A phenylalanine sits on a loop at one end of the binding site of this target, a MIP18 family-like domain-containing protein from the TACK group. Beside it run helices carrying both hydrophobic and charged side chains.

The target sequence is: MIERIWEKLREVKDPEVGRSIVELGLVDEVRYENGVVYVTFHPTTPFCPSTLSVQMGVDIYVRVSELEGVRNAIVRIKDHAYEKLVNELIDLNIRKISGP

The starting minibinder has 73 residues and two helices: MPSRRSRRMRRKYDRQRRTLRRRLAGFNRTWRRLMRALAAAENDPEGRARIIGAMLENQLGELKALAELIRAL

Here is the predicted structure of the unmutated complex.
């Protein structure tokens, strides 16, 4: 399962650089417990535009949620200048795409 | 094979991503301009401080606009 999650994460690109977030070294932690994936990542700079940072977080969620055996995912950004607010917006965005 | 739920979520995500990037493109252009200015101001500490302040102001504006757009989805 963990290797499959990393393969999905390689599909996620930093929209500014255009390269995999795995290749860029942006993924800090990946865990899988009881059908739930946990991913922590960081932006290339603390000043990364909030739109791009939220997009990366939601893209991670969408990609790992495509895997069979994943019933949910928790995605967190670290080291962003507005870390708490960006995480709130990631969660809100996920709710908007996950609902009916 | 992706589930029906997963396919629906992917379509919503693709549509939403396109819209958000388009609506907020001005903030991204400003950010790129400021990053270039910061790189060019290596020997100007006061200029660098001013540029960083402008970057934070641009990010705050972007955060407000992004929150409004996501709520409206």
């Amino acid at each position: 399962m963990i290797e499959r999650i990393w393969e999905k994460l390689r599909e996620v690109k930093d929209p500014e650089v255009g390269r995999s977030i795995v290749e860029l070294g942006l993924v800090d932690e990946v865990r899988y417990e009881n059908g739930v994936v946990y991913v922590t990542f960081h932006p290339t700079t603390p000043f990364c535009p909030s739109t791009l940072s939220v997009q990366m977080g939601v893209d991670i969620y969408v990609r790992v949620s495509e895997l069979e055996g994943v019933r949910n995912a928790i995605v967190r950004i670290k080291d962003h200048a507005y870390e708490k607010l960006v995480n709130e917006l990631i969660d809100l965005n996920i709710r908007k795409i996950s609902g009916p | 094979m992706p589930s029906r739920r997963s396919r629906r979520m992917r379509r919503k995500y693709d549509r939403q991503r396109r819209t958000l990037r388009r609506r907020l493109a001005g903030f991204n252009r400003t950010w790129r301009r400021l990053m270039r200015a910061l790189a060019a101001a290596e020997n100007d500490p006061e200029g660098r401080a001013r540029i960083i302040g402008a970057m934070l102001e641009n990010q705050l504006g972007e955060l407000k606009a992004l929150a409004e757009l996501i709520r409206a989805l």

All structures and shifts in binding described here are computed predictions, not measurements. Each variant alters the working design, meaning the best binder so far.

Gln59, on the binder's second helix, hydrogen bonds to the target backbone at Phe47 and Cys48 and rests against Phe47 and Tyr82. Does p.Gln59Ile weaken or strengthen the predicted grip?

It weakens it greatly. The binder can no longer be placed reliably on the target. Isoleucine's side chain cannot form hydrogen bonds, so the likely cause is a lost polar anchor to the loop.

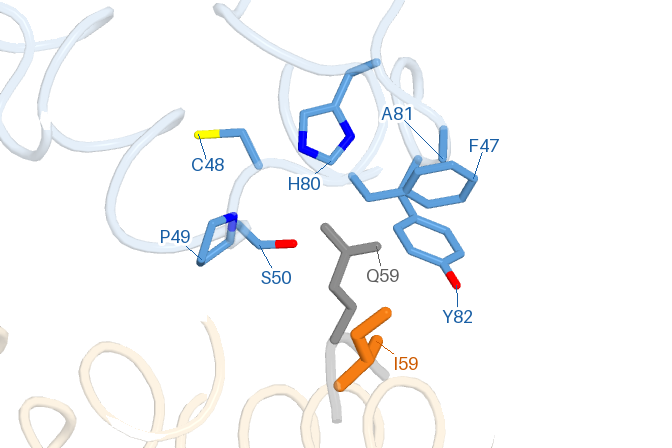
The p.Gln59Ile change, with the old side chain gray, the new one orange, and target residues including Phe47, Cys48 and Tyr82 blue. In every panel, a dashed line is a polar contact in that particular model; the discussion ignores those that don't recur across predictions.

Met9, on the binder's first helix, lies against target Tyr61, Val62 and Ile97. Say we introduce p.Met9Phe: gain, loss, or no real change in modelled binding?

Loss. Phenylalanine keeps those neighbours and adds target Ser98, but binder Lys12 loses its hydrogen bond to the backbone of target Pro100. The rigid ring may be too bulky to fit without shifting its surroundings.

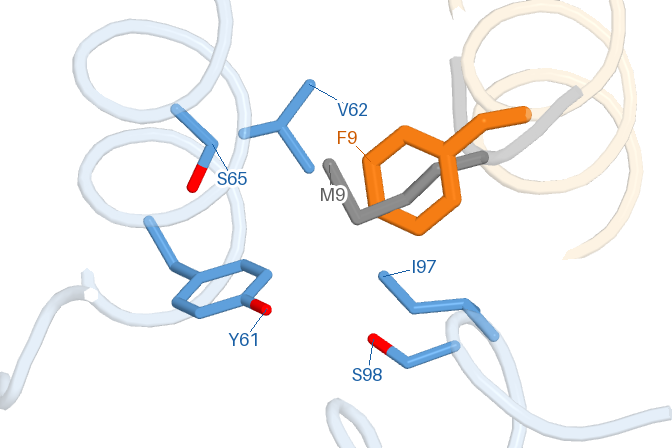
The p.Met9Phe change beside target Tyr61, Val62, Ile97 and Ser98.

Leu66, on the binder's second helix, touches target Ser50, Val54 and Leu89. How is the p.Leu66Phe variant expected to bind compared with the working design?

More weakly. The ring meets target Thr51, Val54 and Leu89, while binder Leu73 loses touch with target Lys96. Extra bulk here may push the end of the helix away.

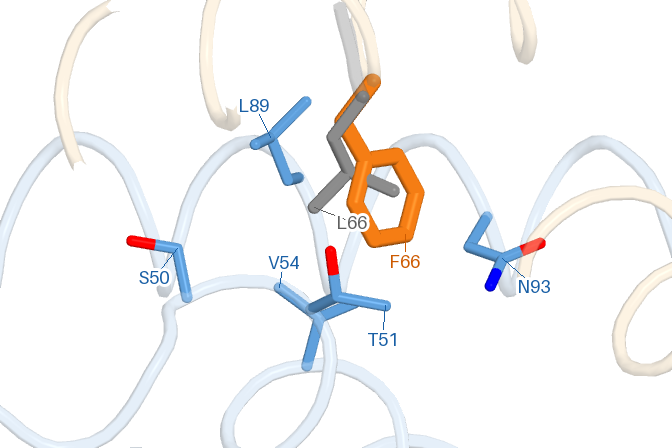
The p.Leu66Phe change among target Ser50, Thr51, Val54 and Leu89.

Binder Glu62, also on the second helix, sits against target Pro49, Ser50 and Thr51, hydrogen bonding to the backbone of Ser50 and Thr51 and to the Thr51 side chain. What does p.Glu62Arg do to predicted binding?

It weakens binding severely. Arginine still touches target Pro49 and bonds to Thr51, but the backbone bonds vanish, and binder Gln59, Leu66 and Arg71 have their contacts disturbed. Ser50 and Thr51 begin a target helix, where free backbone NH groups favor a hydrogen bond acceptor. Glutamate probably caps that helix, which positively charged arginine cannot do.

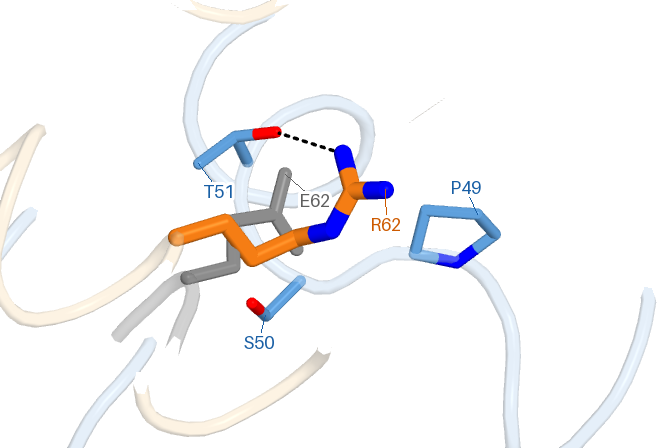
The p.Glu62Arg change beside target Pro49, Ser50 and Thr51.

Arg17, on the binder's first helix, leans on target Gln55. True or false: p.Arg17Tyr would cost the binder some of its predicted binding.

False; binding stays about the same, and the change is not kept. Tyrosine touches target Val54 and Gln55 and hydrogen bonds to Asn93. Elsewhere, binder Tyr13 reaches target Gln55, and binder Asn28 bonds to target Glu16. Why these additions bring no benefit is unclear from the contacts.

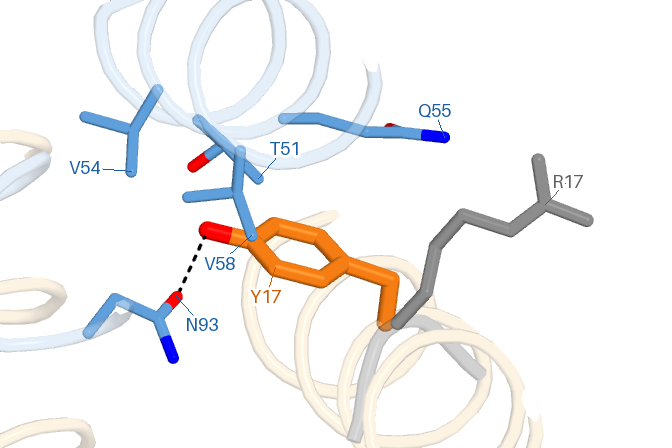
The p.Arg17Tyr change near target Val54, Gln55 and Asn93.

Binder Arg10, on the first helix, forms a salt bridge with target Glu66 and lies along Val62 and the like-charged Arg63. Would p.Arg10Leu tighten or loosen the modelled grip?

It loosens it. Leucine only grazes target Val62 and Glu66. The reach and salt bridge of arginine seem to be worth more than any relief from the nearby positive charge.

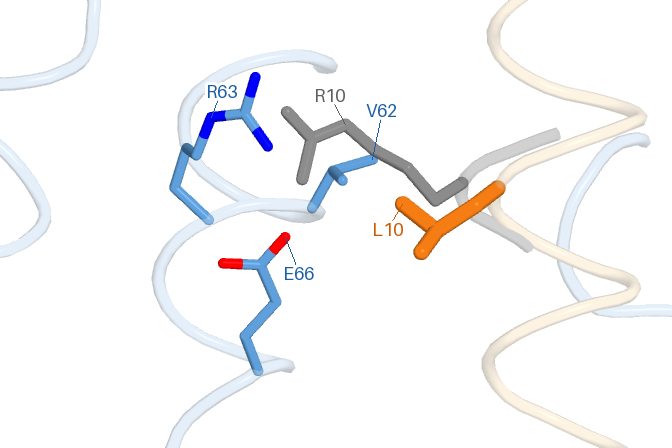
The p.Arg10Leu change facing target Val62, Arg63 and Glu66.

Binder Gln59 still bonds to the target backbone at Phe47 and Cys48 and touches Tyr82. Suppose we make p.Gln59Val: is the prediction a gain, a loss, or no real change?

A large loss, with no dependable bound arrangement to inspect. Valine, like isoleucine, is nonpolar and branches close to the backbone. Either trait could hurt, through missing hydrogen bonds or a poorer fit to a helix.

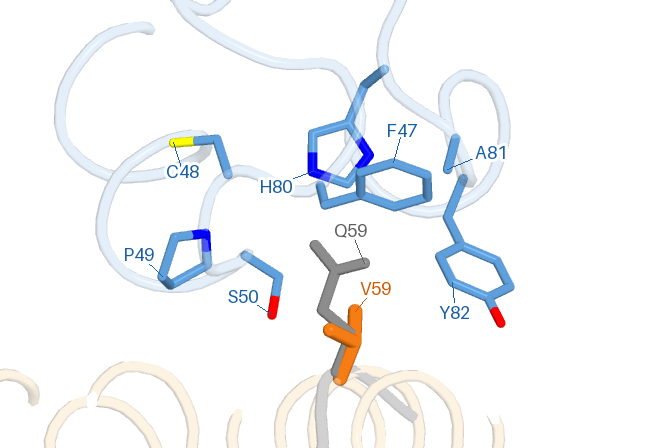
The p.Gln59Val change near target Phe47, Cys48, Ser50 and Tyr82.

Binder Glu62 accepts hydrogen bonds from the backbone of target Ser50 and Thr51. How does the p.Glu62Gln variant compare with the working design?

It is predicted to bind more weakly. Glutamine preserves the hydrogen bonds but no longer nestles against target Pro49 and Ser50, and binder Gln59 loses its packing against target Phe47. The loss is milder than with arginine, suggesting that a neutral acceptor partly serves here and a negative charge serves better.

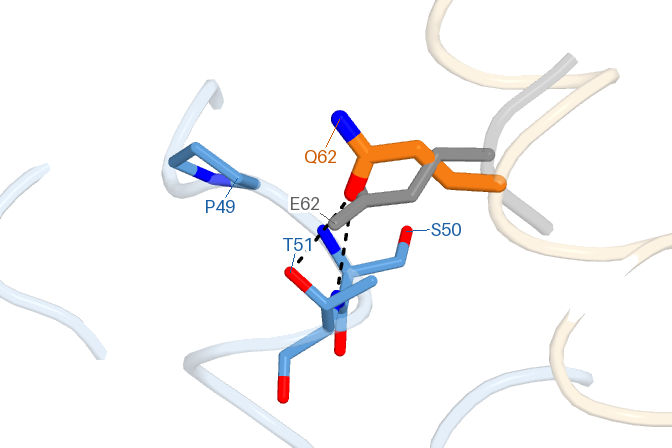
The p.Glu62Gln change beside target Pro49, Ser50 and Thr51.

Lys12, on the binder's first helix, lies across target Ile97 and hydrogen bonds to the backbone of Gly99 and Pro100. What effect does p.Lys12Tyr have on computed binding?

It weakens binding sharply, leaving the binder's position uncertain. A flexible chain with a positive tip probably suits the oxygen atoms at the target's C-terminal end in a way that a stiff ring does not.

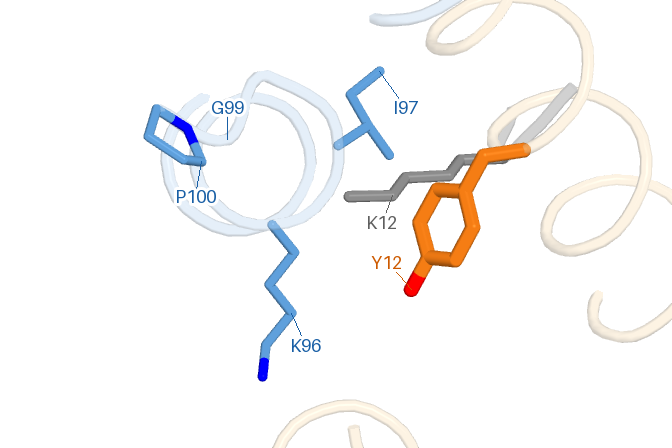
The p.Lys12Tyr change near target Ile97, Gly99 and Pro100.

The next binder residue, Tyr13, presses against target Val58, Asp59, Val62 and Ile97. True or false: p.Tyr13Gln would reduce predicted binding.

True, and by a wide margin. No trustworthy placement of the binder emerges. Smaller, polar glutamine presumably cannot cover this largely hydrophobic patch as a ring does.

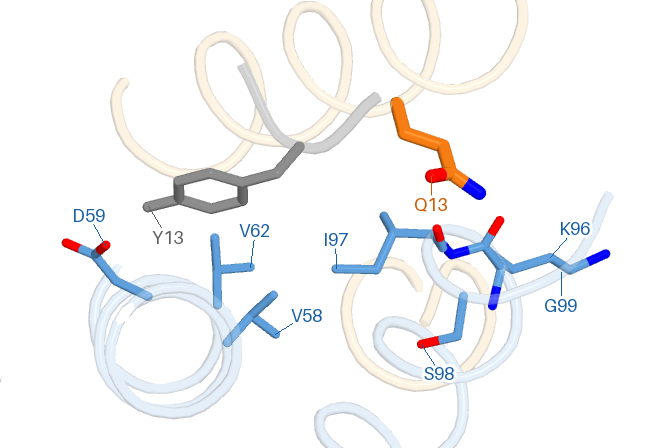
The p.Tyr13Gln variant laid onto the earlier design's pose, with target Val58, Asp59, Val62 and Ile97.

On the binder's first helix, Arg5 brushes target Ser98, and Met9 contacts target Tyr61, Val62 and Ile97. On its second, Ala67 just reaches target Leu89. Say we combine p.Arg5His, p.Met9Leu and p.Ala67Gln: gain, loss, or no real change?

No real change is predicted, and the set is not adopted. Histidine makes no lasting target contact, leucine keeps methionine's partners, and glutamine settles against target Leu89. Binder Leu66 loses contact with target Ser50. Each change may be harmless, or their effects may cancel.

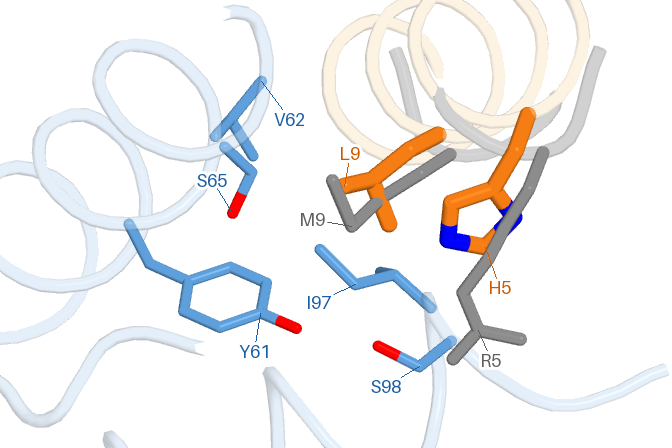
The p.Met9Leu and p.Arg5His changes near target Tyr61, Val62, Ile97 and Ser98.

Binder Leu66 lies between target Ser50, Val54 and Leu89. How does the modelled binding of p.Leu66Thr compare with that of the working design?

It is about equal, so leucine stays. Threonine touches only target Thr51, and binder Glu62 moves a hydrogen bond from the side chain of target Thr51 to that of Ser50. Taken with the phenylalanine result, this suggests that the position tolerates shrinking better than enlargement.

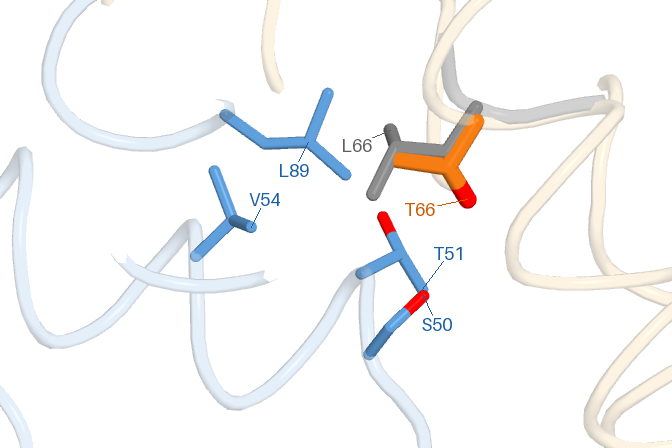
The p.Leu66Thr change among target Ser50, Thr51, Val54 and Leu89.

The ring of binder Tyr13 covers target Val58, Asp59, Val62 and Ile97. What does p.Tyr13Phe do to predicted binding?

It strengthens binding, and this variant becomes the working design. Phenylalanine keeps target Val58, Asp59 and Val62 and trades Ile97 for Gln55, while binder Ser6 gains a hydrogen bond to the backbone of target Ser65. Given the glutamine result, the ring appears to be what matters, and without a hydroxyl it may be easier to bury.

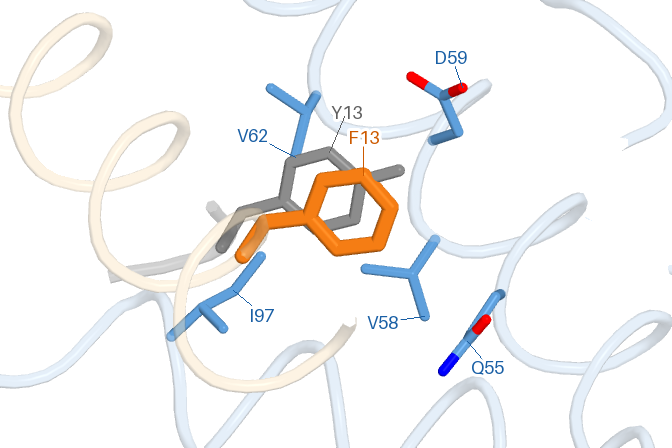
The p.Tyr13Phe change against target Gln55, Val58, Asp59, Val62 and Ile97.

In this working design, binder Ala67 rests on target Leu89. True or false: p.Ala67Lys would cost some modelled binding.

False; it gains binding, and lysine is carried forward. It too rests on target Leu89, while binder Trp31 and Glu62 lose contact with target Cys48 and Pro49 respectively. Lysine's long hydrocarbon stem may cover the leucine better, but the contacts do not clearly explain the gain.

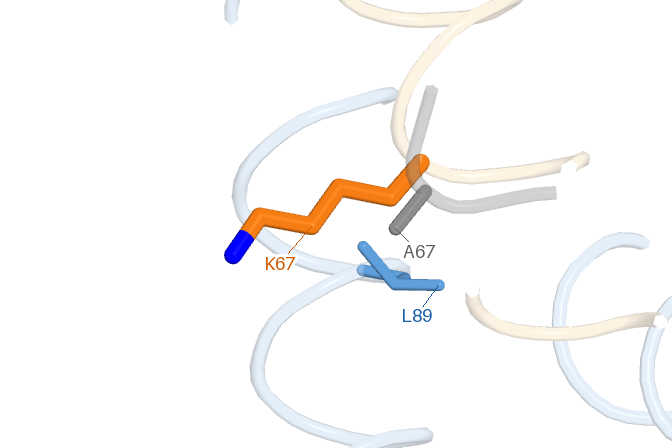
The p.Ala67Lys change beside target Leu89.

Met55, on the binder's second helix, touches target Phe47. Does p.Met55Ile weaken or strengthen the expected grip?

It strengthens it, and the change joins the working design. Isoleucine meets the same Phe47, with no new partners. A less flexible hydrophobic side chain may fit the ring more snugly or give up less freedom on binding.

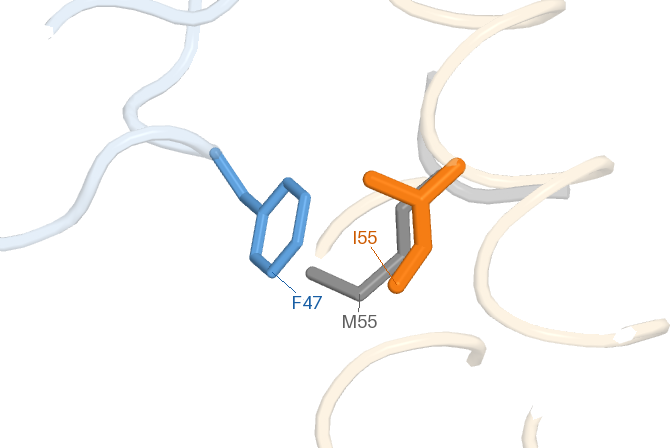
The p.Met55Ile change beside target Phe47.

Binder Arg10 pairs with target Glu66 near the positive Lys8 and Arg63. Binder Leu56, on the second helix, touches target Phe47 and bonds through its backbone to Tyr82, and binder Glu62 caps the target helix at Ser50 and Thr51. Suppose p.Arg10Trp, p.Leu56Trp and p.Glu62His go in together: gain, loss, or no real change?

A large predicted loss. Binder Trp10 lies along target Val62 and Arg63 and replaces the salt bridge with a hydrogen bond, while binder Trp56 keeps leucine's contacts. Binder His62 touches target Ser50 and bonds to Thr51 but lacks the backbone bonds. A salt bridge between binder Arg17 and target Asp59 also disappears. Earlier variants make the loss of Glu62 and Arg10 plausible causes, though no single change can be assigned the blame.

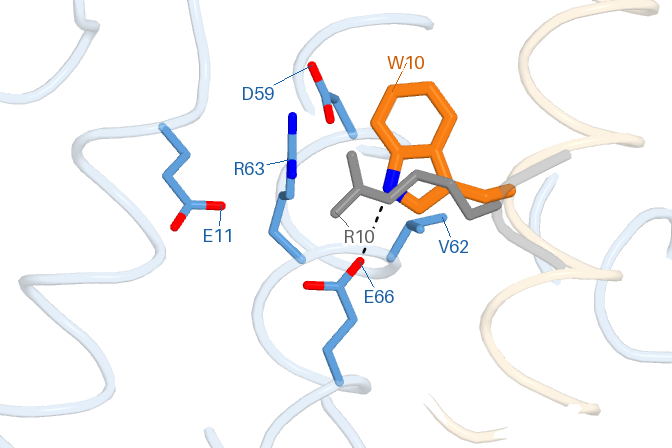
The p.Arg10Trp change facing target Val62, Arg63 and Glu66.

Pro2, in the binder's opening loop, makes only glancing contact with target Glu66. How is the p.Pro2Lys variant predicted to bind relative to the working design?

About as well, so proline remains. Lysine hydrogen bonds to the backbone of target Leu67 and Val70, and further contacts appear around the target's Phe47 loop. Bonds made from a mobile, water-exposed chain end may add little net stability.

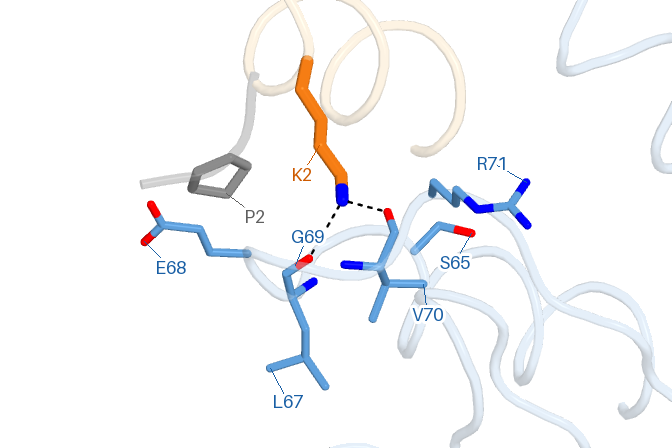
The p.Pro2Lys change near target Ser65, Leu67 and Val70, with the old binder laid onto the new pose.

On the second helix, binder Gln59 bonds to target Phe47, Cys48 and Ser50, binder Leu63 touches target Ser50, Tyr82 and Leu85, and the backbone of binder Arg71 bonds to target Lys96. What do p.Gln59Asn, p.Leu63Ile and p.Arg71Glu together do to computed binding?

They strengthen it, and all are kept. Asparagine bonds to the target backbone at Phe47 and Ser50 and still touches Tyr82, retaining a polar role that isoleucine and valine cannot fill. Binder Ile63 and Glu71 keep their predecessors' contacts, and glutamate may also suit the positive charge of target Lys96. The gain belongs to the set, since no variant separates these changes.

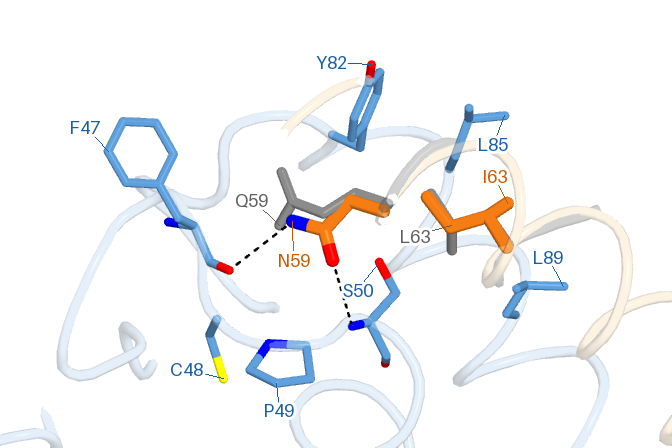
The p.Gln59Asn and p.Leu63Ile changes among target Phe47, Ser50, Tyr82 and Leu85.

This variant is the best design overall and is predicted to bind far better than the start. It carries p.Tyr13Phe, p.Met55Ile, p.Gln59Asn, p.Leu63Ile, p.Ala67Lys and p.Arg71Glu.

Its sequence is: MPSRRSRRMRRKFDRQRRTLRRRLAGFNRTWRRLMRALAAAENDPEGRARIIGAILENNLGEIKALKELIEAL

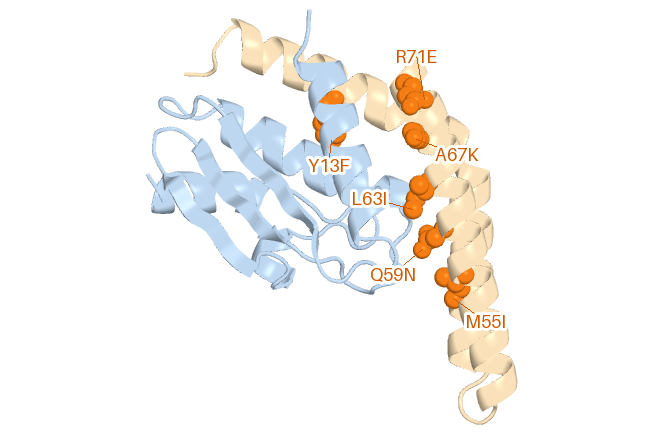
The whole final complex, with the target pale blue, the binder pale orange, and side chains that differ from the start as orange spheres.

Around the target's Phe47 loop, the predictions favor polar anchors set among hydrophobic side chains. Binder position 59 does best with an amide that bonds to the loop backbone, and position 62 with a glutamate capping the target helix at Ser50 and Thr51. Isoleucine is preferred to methionine at binder position 55, against target Phe47. Aliphatic residues at binder positions 56 and 63 extend the cover to target Tyr82 and Leu85, and lysine is preferred to alanine at binder position 67, over target Leu89.

Along the binder's first helix, the predictions favor phenylalanine at position 13 over target Val58 and Val62. It is flanked by arginine at position 10, which pairs with target Glu66, and lysine at position 12, which reaches the target's C-terminal backbone.

The binder changes they disfavor are branched nonpolar residues at 59, loss of the negative charge at 62, replacement of the ring at 13 by a polar chain, uncharged hydrophobic or aromatic residues at 10 and 12, and bulky rings at 9 and 66. Extra contacts at positions 2 and 17 bring no predicted benefit, so the more promising course is to preserve the anchors and refine the fit around them.